The design described here is a 65-residue minibinder of three helices, modelled against the small ribosomal subunit protein uS9c from Trebouxiophyceae. No binding was measured at any point: the structures and the outcomes alike were computed by a prediction model.

Target, uS9c: MSDNKKILAIGLGRRKSAVAKVQLTKGKGDFFINGKPDFEYMQENSSFLSKIKAPFDLLILKEKILEKNYNVFIHVTGGGLSGQAEAIRLATARAFCSLEPSSRPTLRSNNYLTRDARSKERRKYGLKKARKAPQFSKR

Starting binder: MDEDEKFARALAKMMYEINPEVEAIANEVLEKFLKKRESGDGDDEDLFDDFKDDLAEVVLKKLRQ

Predicted starting complex, target first:
């Protein structure tokens, strides 16, 4: 369905091979993924459905400013359903953060805005710093 | 074309599908990201996170005009 409603916020996420775009519009709290209802796209897998709705449910509970007044339109490509669900969760959290910046502390404290958690530990030992050194000397 | 470039181009294309009028600005953000990666200016994951935020912000502002 082509929705001509005004886009209130956009969020983007990536997890492994999956990339996701989330668009928030006014609505009744429905989630649509690639033109399908979320339950159909996720094959009624409650774990994946819980993942994609977690930031939404958290904000409804804690902030009360994001009641079920928004529809969530999702485009996702790449990866498998688990990776896509995580990319959607990140994209959804970023979209709500854009819509209501006061929600950022709550979303961040629950790790819904987390960048790659391993980058701080692995990146500095990693090849990026060593790419200008002779590649044979250590490896 | 590496994997991060492929993902960045896919995200930019998703924005173009929202509204073709944002193509120029989405491409500008994409080109800036790719140039920063090529020059090695910082951590790739941080650059990609900045790219995602920049892309979403400038496209949304354009759509609100």
């Amino acid at each position: 369905m082509s929705d001509n409603k005004k886009i209130l916020a956009i969020g983007l996420g990536r997890r492994k091979s999956a990339v996701a775009k989330v668009q928030l519009t006014k609505g009744k709290g429905d989630f649509f993924i690639n033109g399908k209802p979320d339950f159909e796209y996720m094959q009624e897998n409650s774990s994946f459905l819980s993942k994609i709705k977690a930031p939404f449910d958290l904000l409804i509970l804690k902030e009360k400013i994001l009641e079920k007044n928004y529809n969530v339109f999702i485009h996702v490509t790449g990866g498998g359903l688990s990776g896509q669900a995580e990319a959607i969760r990140l994209a959804t959290a970023r979209a709500f953060c854009s819509l209501e910046p006061s929600s950022r502390p709550t979303l961040r404290s629950n790790n819904y805005l987390t960048r790659d958690a391993r980058s701080k530990e692995r990146r500095k030992y990693g090849l990026k710093k060593a790419r200008k050194a002779p590649q044979f000397s250590k490896r | 074309m590496d994997e991060d470039e492929k993902f960045a181009r896919a995200l930019a294309k998703m924005m173009y599908e929202i509204n073709p009028e944002v193509e120029a600005i989405a491409n500008e953000v994409l080109e800036k990201f790719l140039k920063k990666r090529e020059s090695g200016d910082g951590d790739d994951e941080d650059l990609f996170d900045d790219f995602k935020d920049d892309l979403a912000e400038v496209v949304l502002k354009k759509l609100r005009q």

In the starting model, helices 1 and 3 of the binder lay against strands of the target, and helix 2 stayed clear of it. The middle of the contact was greasy. The binder's L11, M15, L55, A56 and L60 covered the target's I7, L8, I10, L12 and V19, while its M14 ran along K21, H75, V76 and T77. Charge framed this core. The binder's D4 and E45 formed salt bridges with the target's R14, and its D53 formed one with R94. F7 and F48 of the binder both lay against R14, and its K52 touched L12 but sat near the like-charged R94. This design was the first incumbent, and each mutant below is compared with the incumbent of its moment.

The first mutant carried F48D and L63Y, both in helix 3. It ranked worse, and the incumbent stayed. F48 had covered the target's R14, and L63 had made only marginal contact with I7 and I10. The model gave no trustworthy placement for the mutant, so its new contacts cannot be read. Aspartate could pair with an arginine but has none of phenylalanine's greasy surface, which may have mattered; the share of L63Y is unknown.

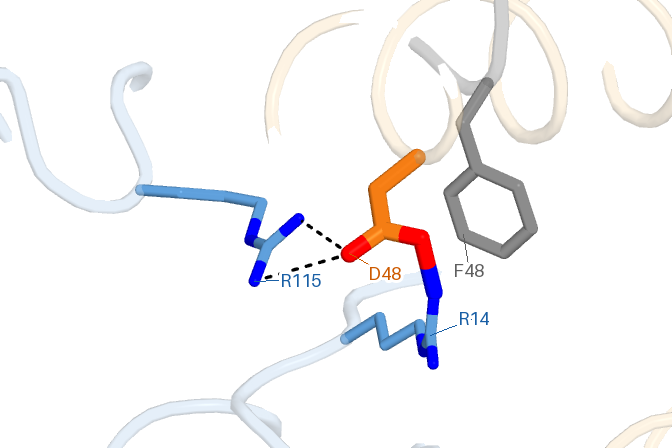
The F48D mutation near R14 and R115 of the target, with the old side chain in gray, the new one in orange and the target's residues in blue. The close-ups each come from a single predicted structure, whose polar contacts are dashed; only those that persist from model to model count as bonds in the text.

The next mutant combined D41E, in the loop before helix 3, with K52M in helix 3. It came out far ahead in the prediction and became the incumbent, so both mutations were carried forward. Residue 41 had no steady contact with the target before or after. K52 had touched L12 with its charge close to R94; M52 lay against L12, G13 and R14, and the whole pose shifted. A plausible reason is that methionine suits a greasy patch beside arginines better than another positive charge does. The contacts point to K52M, although the two mutations were not separated.

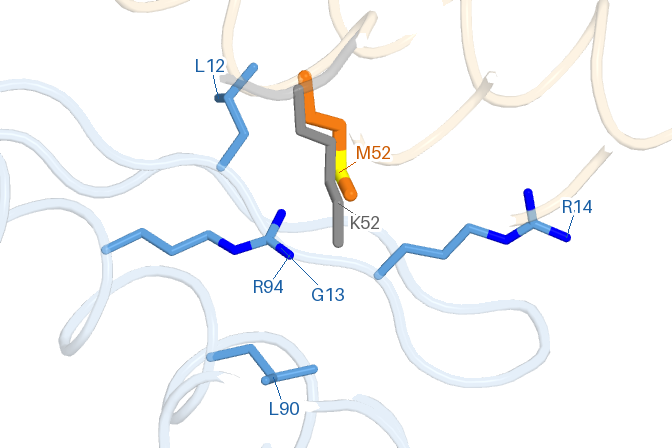
The K52M mutation beside L12, G13, R14, L90 and R94 of the target.

F7Q in helix 1 and D53F in helix 3 were then made together. This mutant was superior by the score, by a plain margin, and replaced the incumbent with both mutations kept. F7 had packed against R14, S17 and V19. Q7 still touched V19, and its side chain now hydrogen-bonded to R14 and to the backbone of K16 and S17. At position 53, a salt bridge with R94 gave way to an aromatic ring lying against the same arginine. M15 also gained contact with K21. Glutamine's polarity probably suits the polar groups around it, but the gain belongs to the pair.

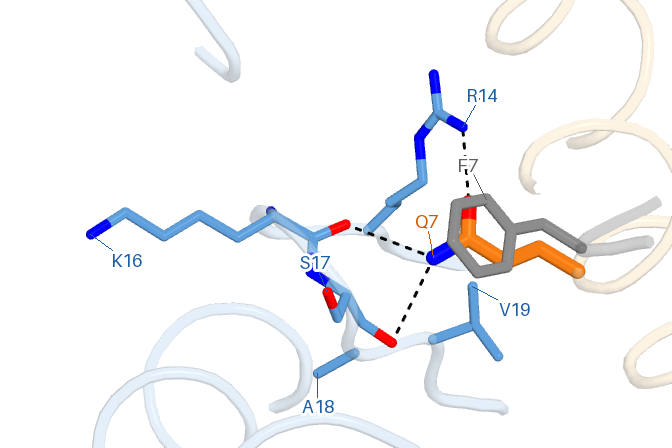
The F7Q mutation among R14, K16, S17, A18 and V19 of the target.

I18D in helix 1 and M52D in helix 3 formed the next mutant. Its predicted affinity fell steeply, and the incumbent stood. I18 had packed against K21 and Q23, and D18 held nothing steadily. M52 had covered L12, G13 and R14; D52 kept L12 and gained a salt bridge with R94. The pose shifted, and the salt bridges from D4 to R14 and from D46 to R115 were lost, while E17 gained one with K21. A charged side chain against L12 is a likely cost, though either mutation could have contributed.

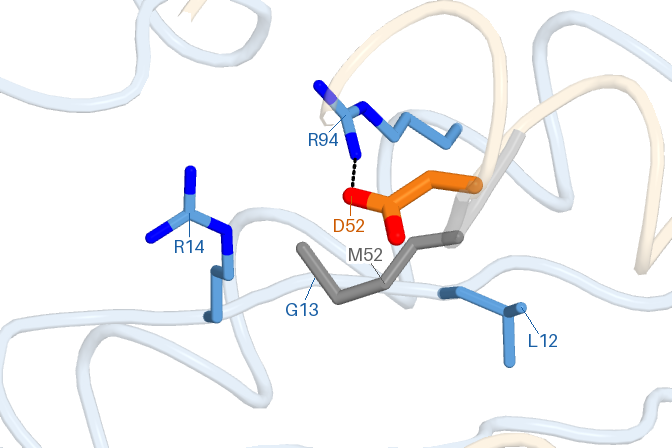
The M52D mutation near L12, G13, R14 and R94 of the target.

A10S, in helix 1, was paired with D43S, in the loop. The mutant ranked about level with the incumbent and was not adopted. A10 had only grazed T77, and S10 grazed T77 and V19. Residue 43 held no steady contact in either form. Both changes were small and lay where little was touching, which fits the flat result.

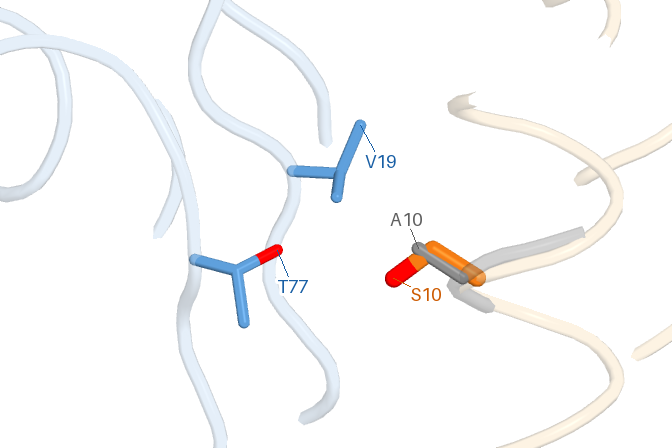
The A10S mutation near V19 and T77 of the target.

Q7E in helix 1 was joined with R64N, near the end of helix 3. Predicted binding was essentially unchanged, and the incumbent was retained. Q7's hydrogen bonds to R14 and to the backbone of K16 and S17 were replaced by salt bridges from E7 to R14 and R122, with packing against S17 and V19. R64 had hydrogen-bonded through its side chain to the backbone of L8; N64 only brushed K6 and I7. The pose shifted. A negative charge among arginines is a reasonable substitute for glutamine's hydrogen bonds, which may be why little changed.

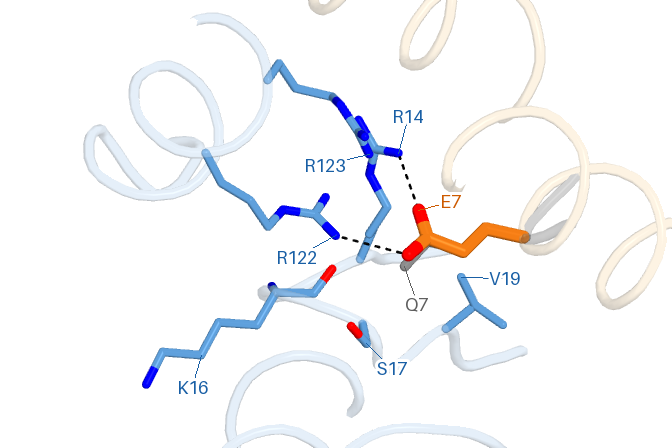
The Q7E mutation near R14, K16, S17, V19, R122 and R123 of the target, with the old binder laid onto the new pose.

Q7E appeared again, this time with L11F, also in helix 1. The mutant fell far behind in the prediction and was set aside. E7 now packed against R14 and V19 without a salt bridge. L11 had covered L12 and V19, and F11 touched those two plus G13 and R14, so lost contact does not explain the fall. Because Q7E had been level in other company, suspicion leans toward L11F; the larger ring may fit poorly where leucine sat.

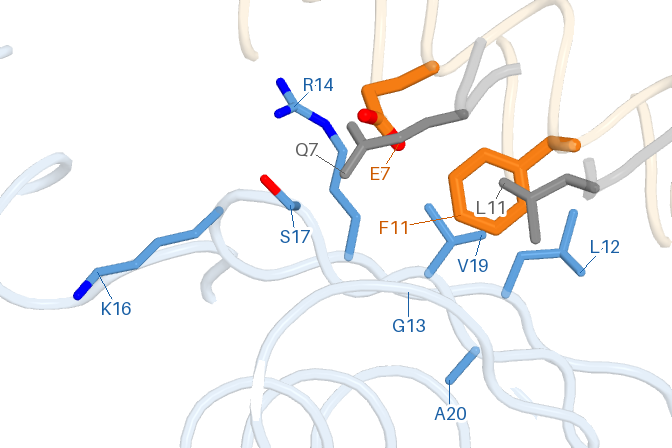
The Q7E and L11F mutations near L12, G13, R14, K16, S17, V19 and A20 of the target.

D49N and L63F, both in helix 3, came next. The mutant was inferior by the score, and the incumbent held. D49 had formed salt bridges with R94 and R115 and packed against R115; N49 kept only a hydrogen bond to R94. F63 packed against I7, where L63 had made slight contact. Elsewhere M14 gained V19 and V59 gained I10, but L11 lost L12 and F53 lost R94. Asparagine has no charge to offer two arginines, a likely part of the loss, though L63F may have added to it.

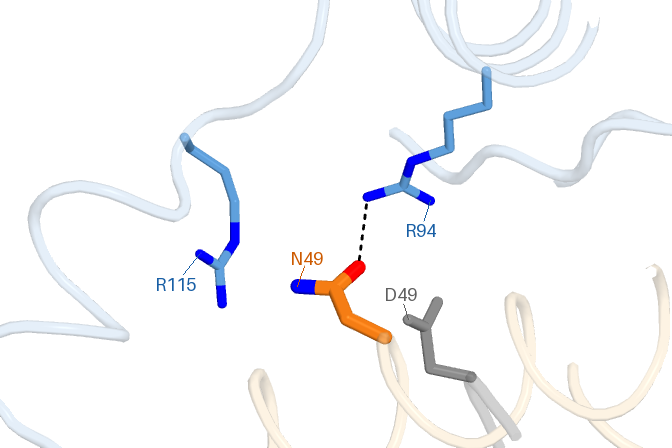
The D49N mutation near R94 and R115 of the target.

In the following mutant, L11V in helix 1 accompanied F48H in helix 3. It ranked far worse than the incumbent, which was kept. V11 touched the same L12 and V19 as L11 had, and H48 still packed against R14 while adding a hydrogen bond to it. The listed contacts therefore do not account for the drop. Valine is smaller than leucine and may fill the site less well, but the two mutations cannot be told apart.

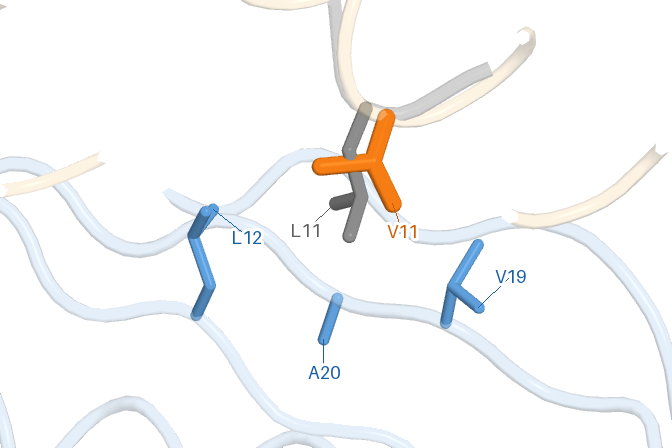
The L11V mutation near L12, V19 and A20 of the target.

Q7Y in helix 1 was combined with F53D in helix 3, the latter restoring the starting residue. The mutant was predicted to diminish binding, and the incumbent stayed. Y7 packed against R14, S17 and V19 but lost Q7's hydrogen bonds. D53 exchanged packing on R94 for a salt bridge with it. M14 gained V19, while E45 lost its salt bridge with R14 and M52 its contact there. The loss of Q7's polar contacts is one possible cause, and the change at 53 another.

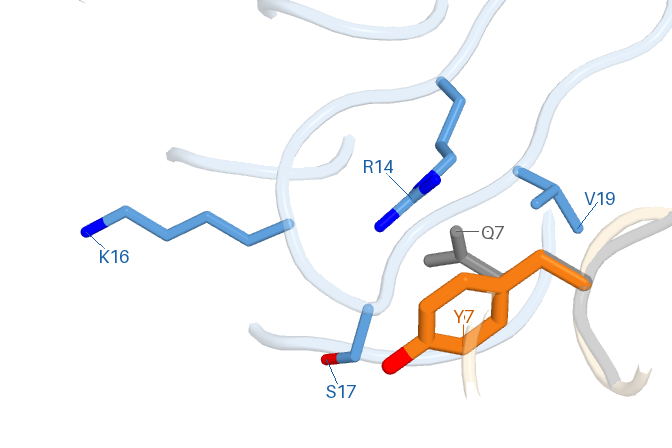
The Q7Y mutation near R14, K16, S17 and V19 of the target, with the old binder laid onto the new pose.

L11Y in helix 1 and F48D in helix 3 made up the next mutant. By the score it was inferior by a wide margin, so nothing was carried forward. L11 had covered L12 and V19, and F48 had covered R14. No reliable placement was obtained for either new side chain. Tyrosine brings both bulk and a polar hydroxyl to a spot leucine had filled, and aspartate gives up the ring at 48; the result does not say which counted more.

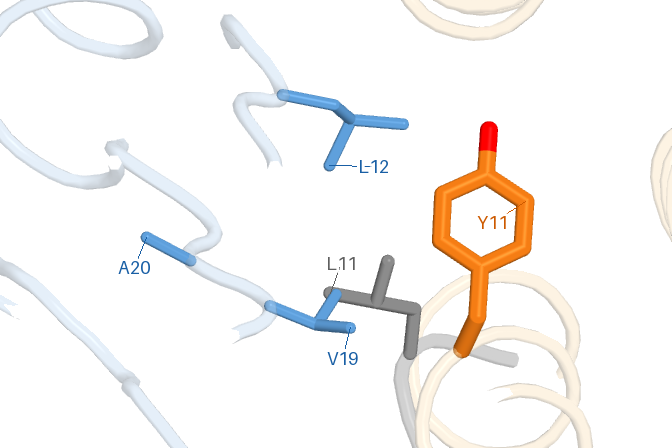
The L11Y mutation near L12, V19 and A20 of the target.

E38A, at the end of helix 2, and K61A, in helix 3, were tested together. The mutant and the incumbent were about equal in the ranking, and the incumbent was kept. Neither position had a steady contact with the target before or after, and the only listed change was that E45 now packed against R115. With both side chains away from the interface, little effect would be expected.

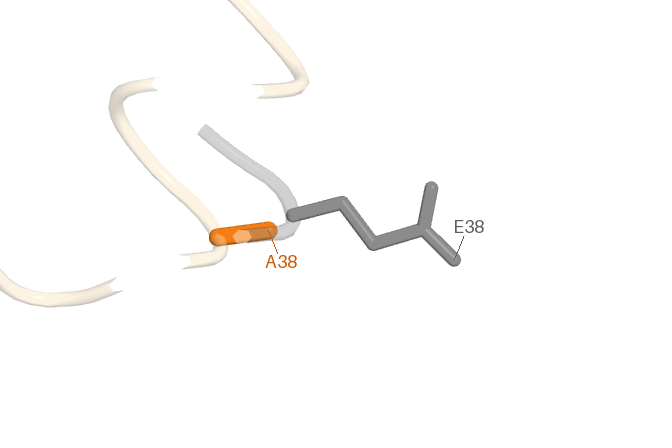
The E38A mutation, with no target residue close enough to be drawn.

D43W in the loop was paired with R64D in helix 3. Predicted affinity stayed about where it was, and the incumbent was not replaced. W43 packed against R123 and K124, where D43 had touched nothing steadily. D64 traded the hydrogen bond to the backbone of L8 for a salt bridge with K6. The new contacts brought no visible gain; perhaps they lie at an edge that contributes little.

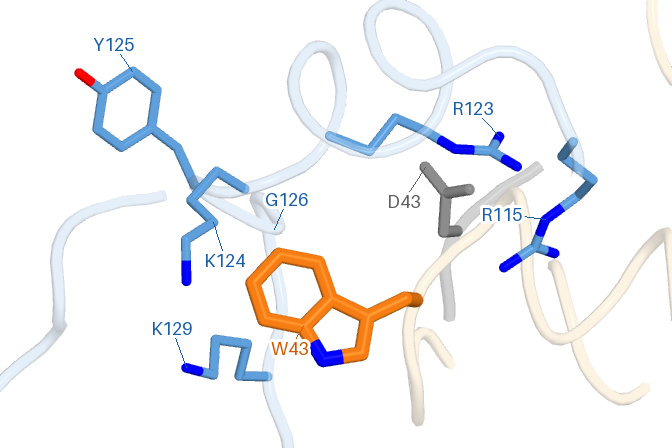
The D43W mutation near R115, R123, K124, Y125, G126 and K129 of the target.

The next pair was F53W and R64V, both in helix 3. It ranked roughly even with the incumbent, which remained. W53 packed against R94 just as F53 had, one aromatic ring system standing in for another. V64 lost the hydrogen bond to the backbone of L8 and only skimmed I7, with no clear predicted penalty.

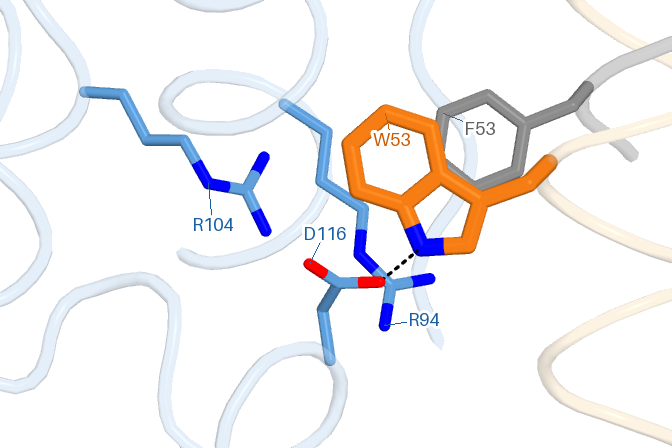
The F53W mutation near R94, R104 and D116 of the target.

L11K in helix 1 was made with F53Y in helix 3. This mutant came out far behind, and the incumbent stood. L11 had packed against L12 and V19, and F53 against R94; the model placed neither replacement with confidence. Lysine would put a positive charge where a greasy side chain had sat, close to the target's own basic residues, which makes L11K the likelier culprit. F53Y was not tested apart from it.

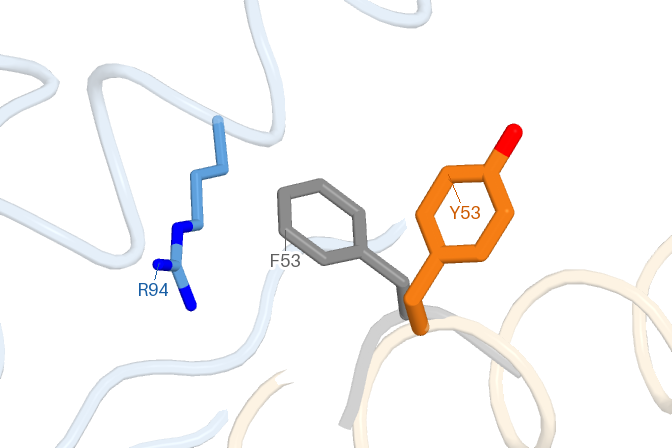
The F53Y mutation near R94 of the target, with the variant laid onto the earlier design's pose.

F48N and D49G, neighbors in helix 3, followed. Predicted binding dropped sharply, and the incumbent was kept. F48 had lain against R14, and D49 had bridged R94 and R115. No dependable pose came back. The mutations removed an aromatic ring and a negative charge from beside arginines, and glycine also tends to loosen helices; their shares cannot be divided.

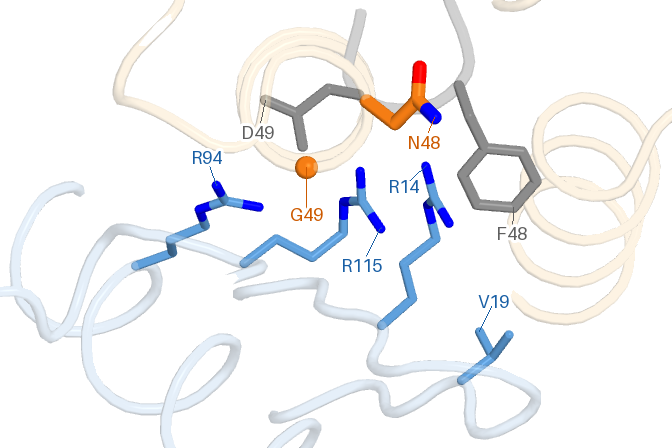
The D49G and F48N mutations near R14, V19, R94 and R115 of the target.

M14P in helix 1 was combined with E45K in helix 3. The mutant ranked far below the incumbent and was dropped. M14 had made a backbone hydrogen bond to K21 and packed against K21, H75, V76 and T77; P14 held none of these steadily. E45 had formed a salt bridge with R14, and K45 only grazed it. The pose shifted, L11 lost L12, and I18 lost K21 and Q23. Proline tends to break helices, which probably hurt, and E45K set like charges near each other.

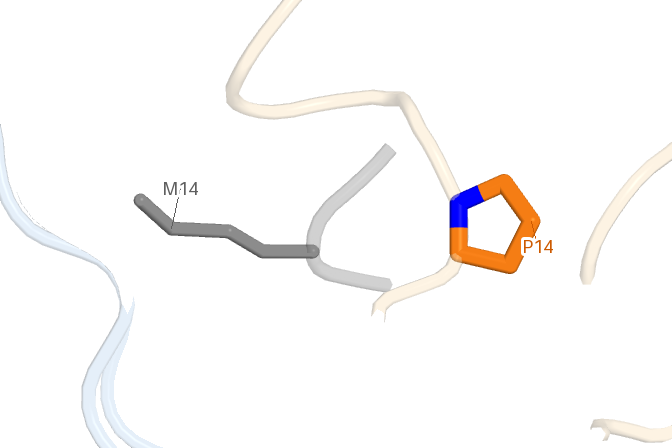
The M14P mutation, with the old binder laid onto the new pose and no target residue close enough to be drawn.

D4L in helix 1 was joined with F48K in helix 3. It was predicted to diminish binding severely, leaving the incumbent in place. D4's salt bridge with R14 vanished, and L4 found no steady contact. K48 still packed against R14 but brought a like charge to it. D46 lost its salt bridge with R115, and D49 its packing there. Both mutations made the surroundings of R14 less favorable in charge, a likely reason for the fall.

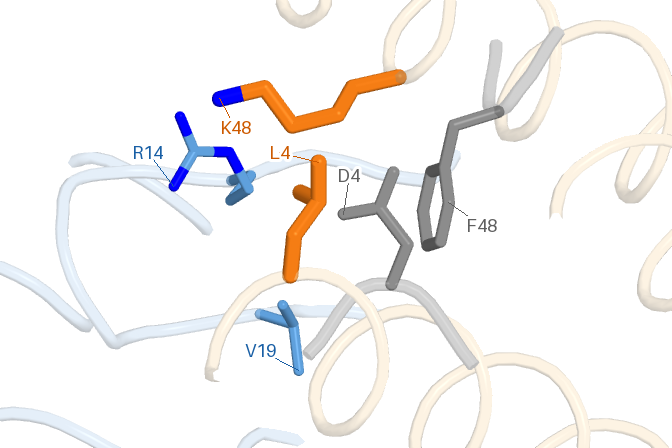
The F48K and D4L mutations near R14 and V19 of the target.

E3R and I18V, both in helix 1, formed another mutant. It ranked about the same as the incumbent and was not taken up. E3 had only grazed S17, while R3 placed a positive charge near R14. I18 had packed against K21 and Q23, and the shorter V18 held no steady contact. Neither change showed a clear predicted cost, so these contacts may matter little.

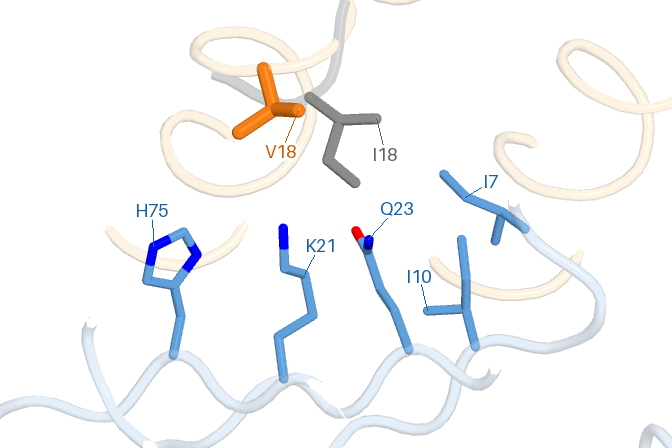
The I18V mutation near I7, I10, K21, Q23 and H75 of the target.

That was the end of the series. The best design overall was the incumbent carrying D41E, K52M, F7Q and D53F, which ranked far better than the starting binder and had a confidently predicted interface.

Final binder: MDEDEKQARALAKMMYEINPEVEAIANEVLEKFLKKRESGEGDDEDLFDDFMFDLAEVVLKKLRQ

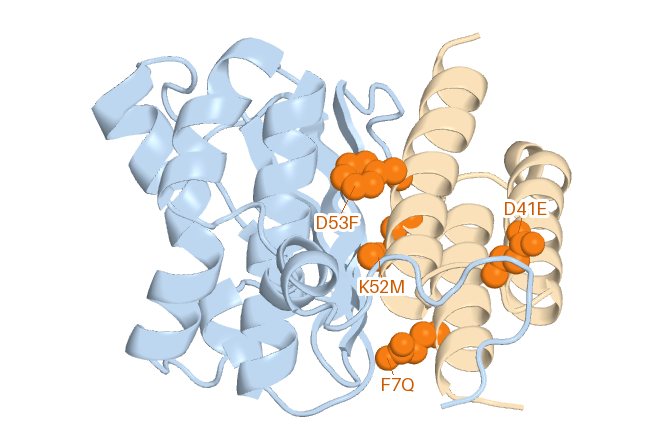
The whole final complex, with the target in pale blue, the binder in pale orange and the side chains that differ from the start as orange spheres.

For this target, the predictions favor a greasy core with negative charge and aromatic rings around it. Position 11 gave the most consistent signal: it faces L12 and V19, and phenylalanine, valine, tyrosine and lysine all ranked far worse there, each with a partner mutation, so leucine is best kept. Position 52, over L12, G13 and R14, appears to want an uncharged, flexible side chain such as methionine; lysine and aspartate both belonged to weaker designs. Position 48 seems to need its phenylalanine against R14, since aspartate, histidine, asparagine and lysine all came with losses, though never alone.

The target's R14, R94 and R115 call for acidic partners, and D4, E45, D46 and D49 supply them in the final model. Mutants that neutralized or reversed D4, E45 or D49 ranked lower, always with a second change present. Position 7 favors a polar side chain, glutamine or perhaps glutamate, near R14, K16 and S17. Position 53 accepts phenylalanine or tryptophan against R94. M14, beside K21 and H75 to T77, is better not replaced by proline.

Positions 10, 38, 43, 61 and 64 tolerated what was tried, as did 18 when changed to valine, so they offer room for other needs. What the predictions advise against is added positive charge close to R14 or R94, charge or altered size at position 11, and helix-breaking residues where the helices meet the target.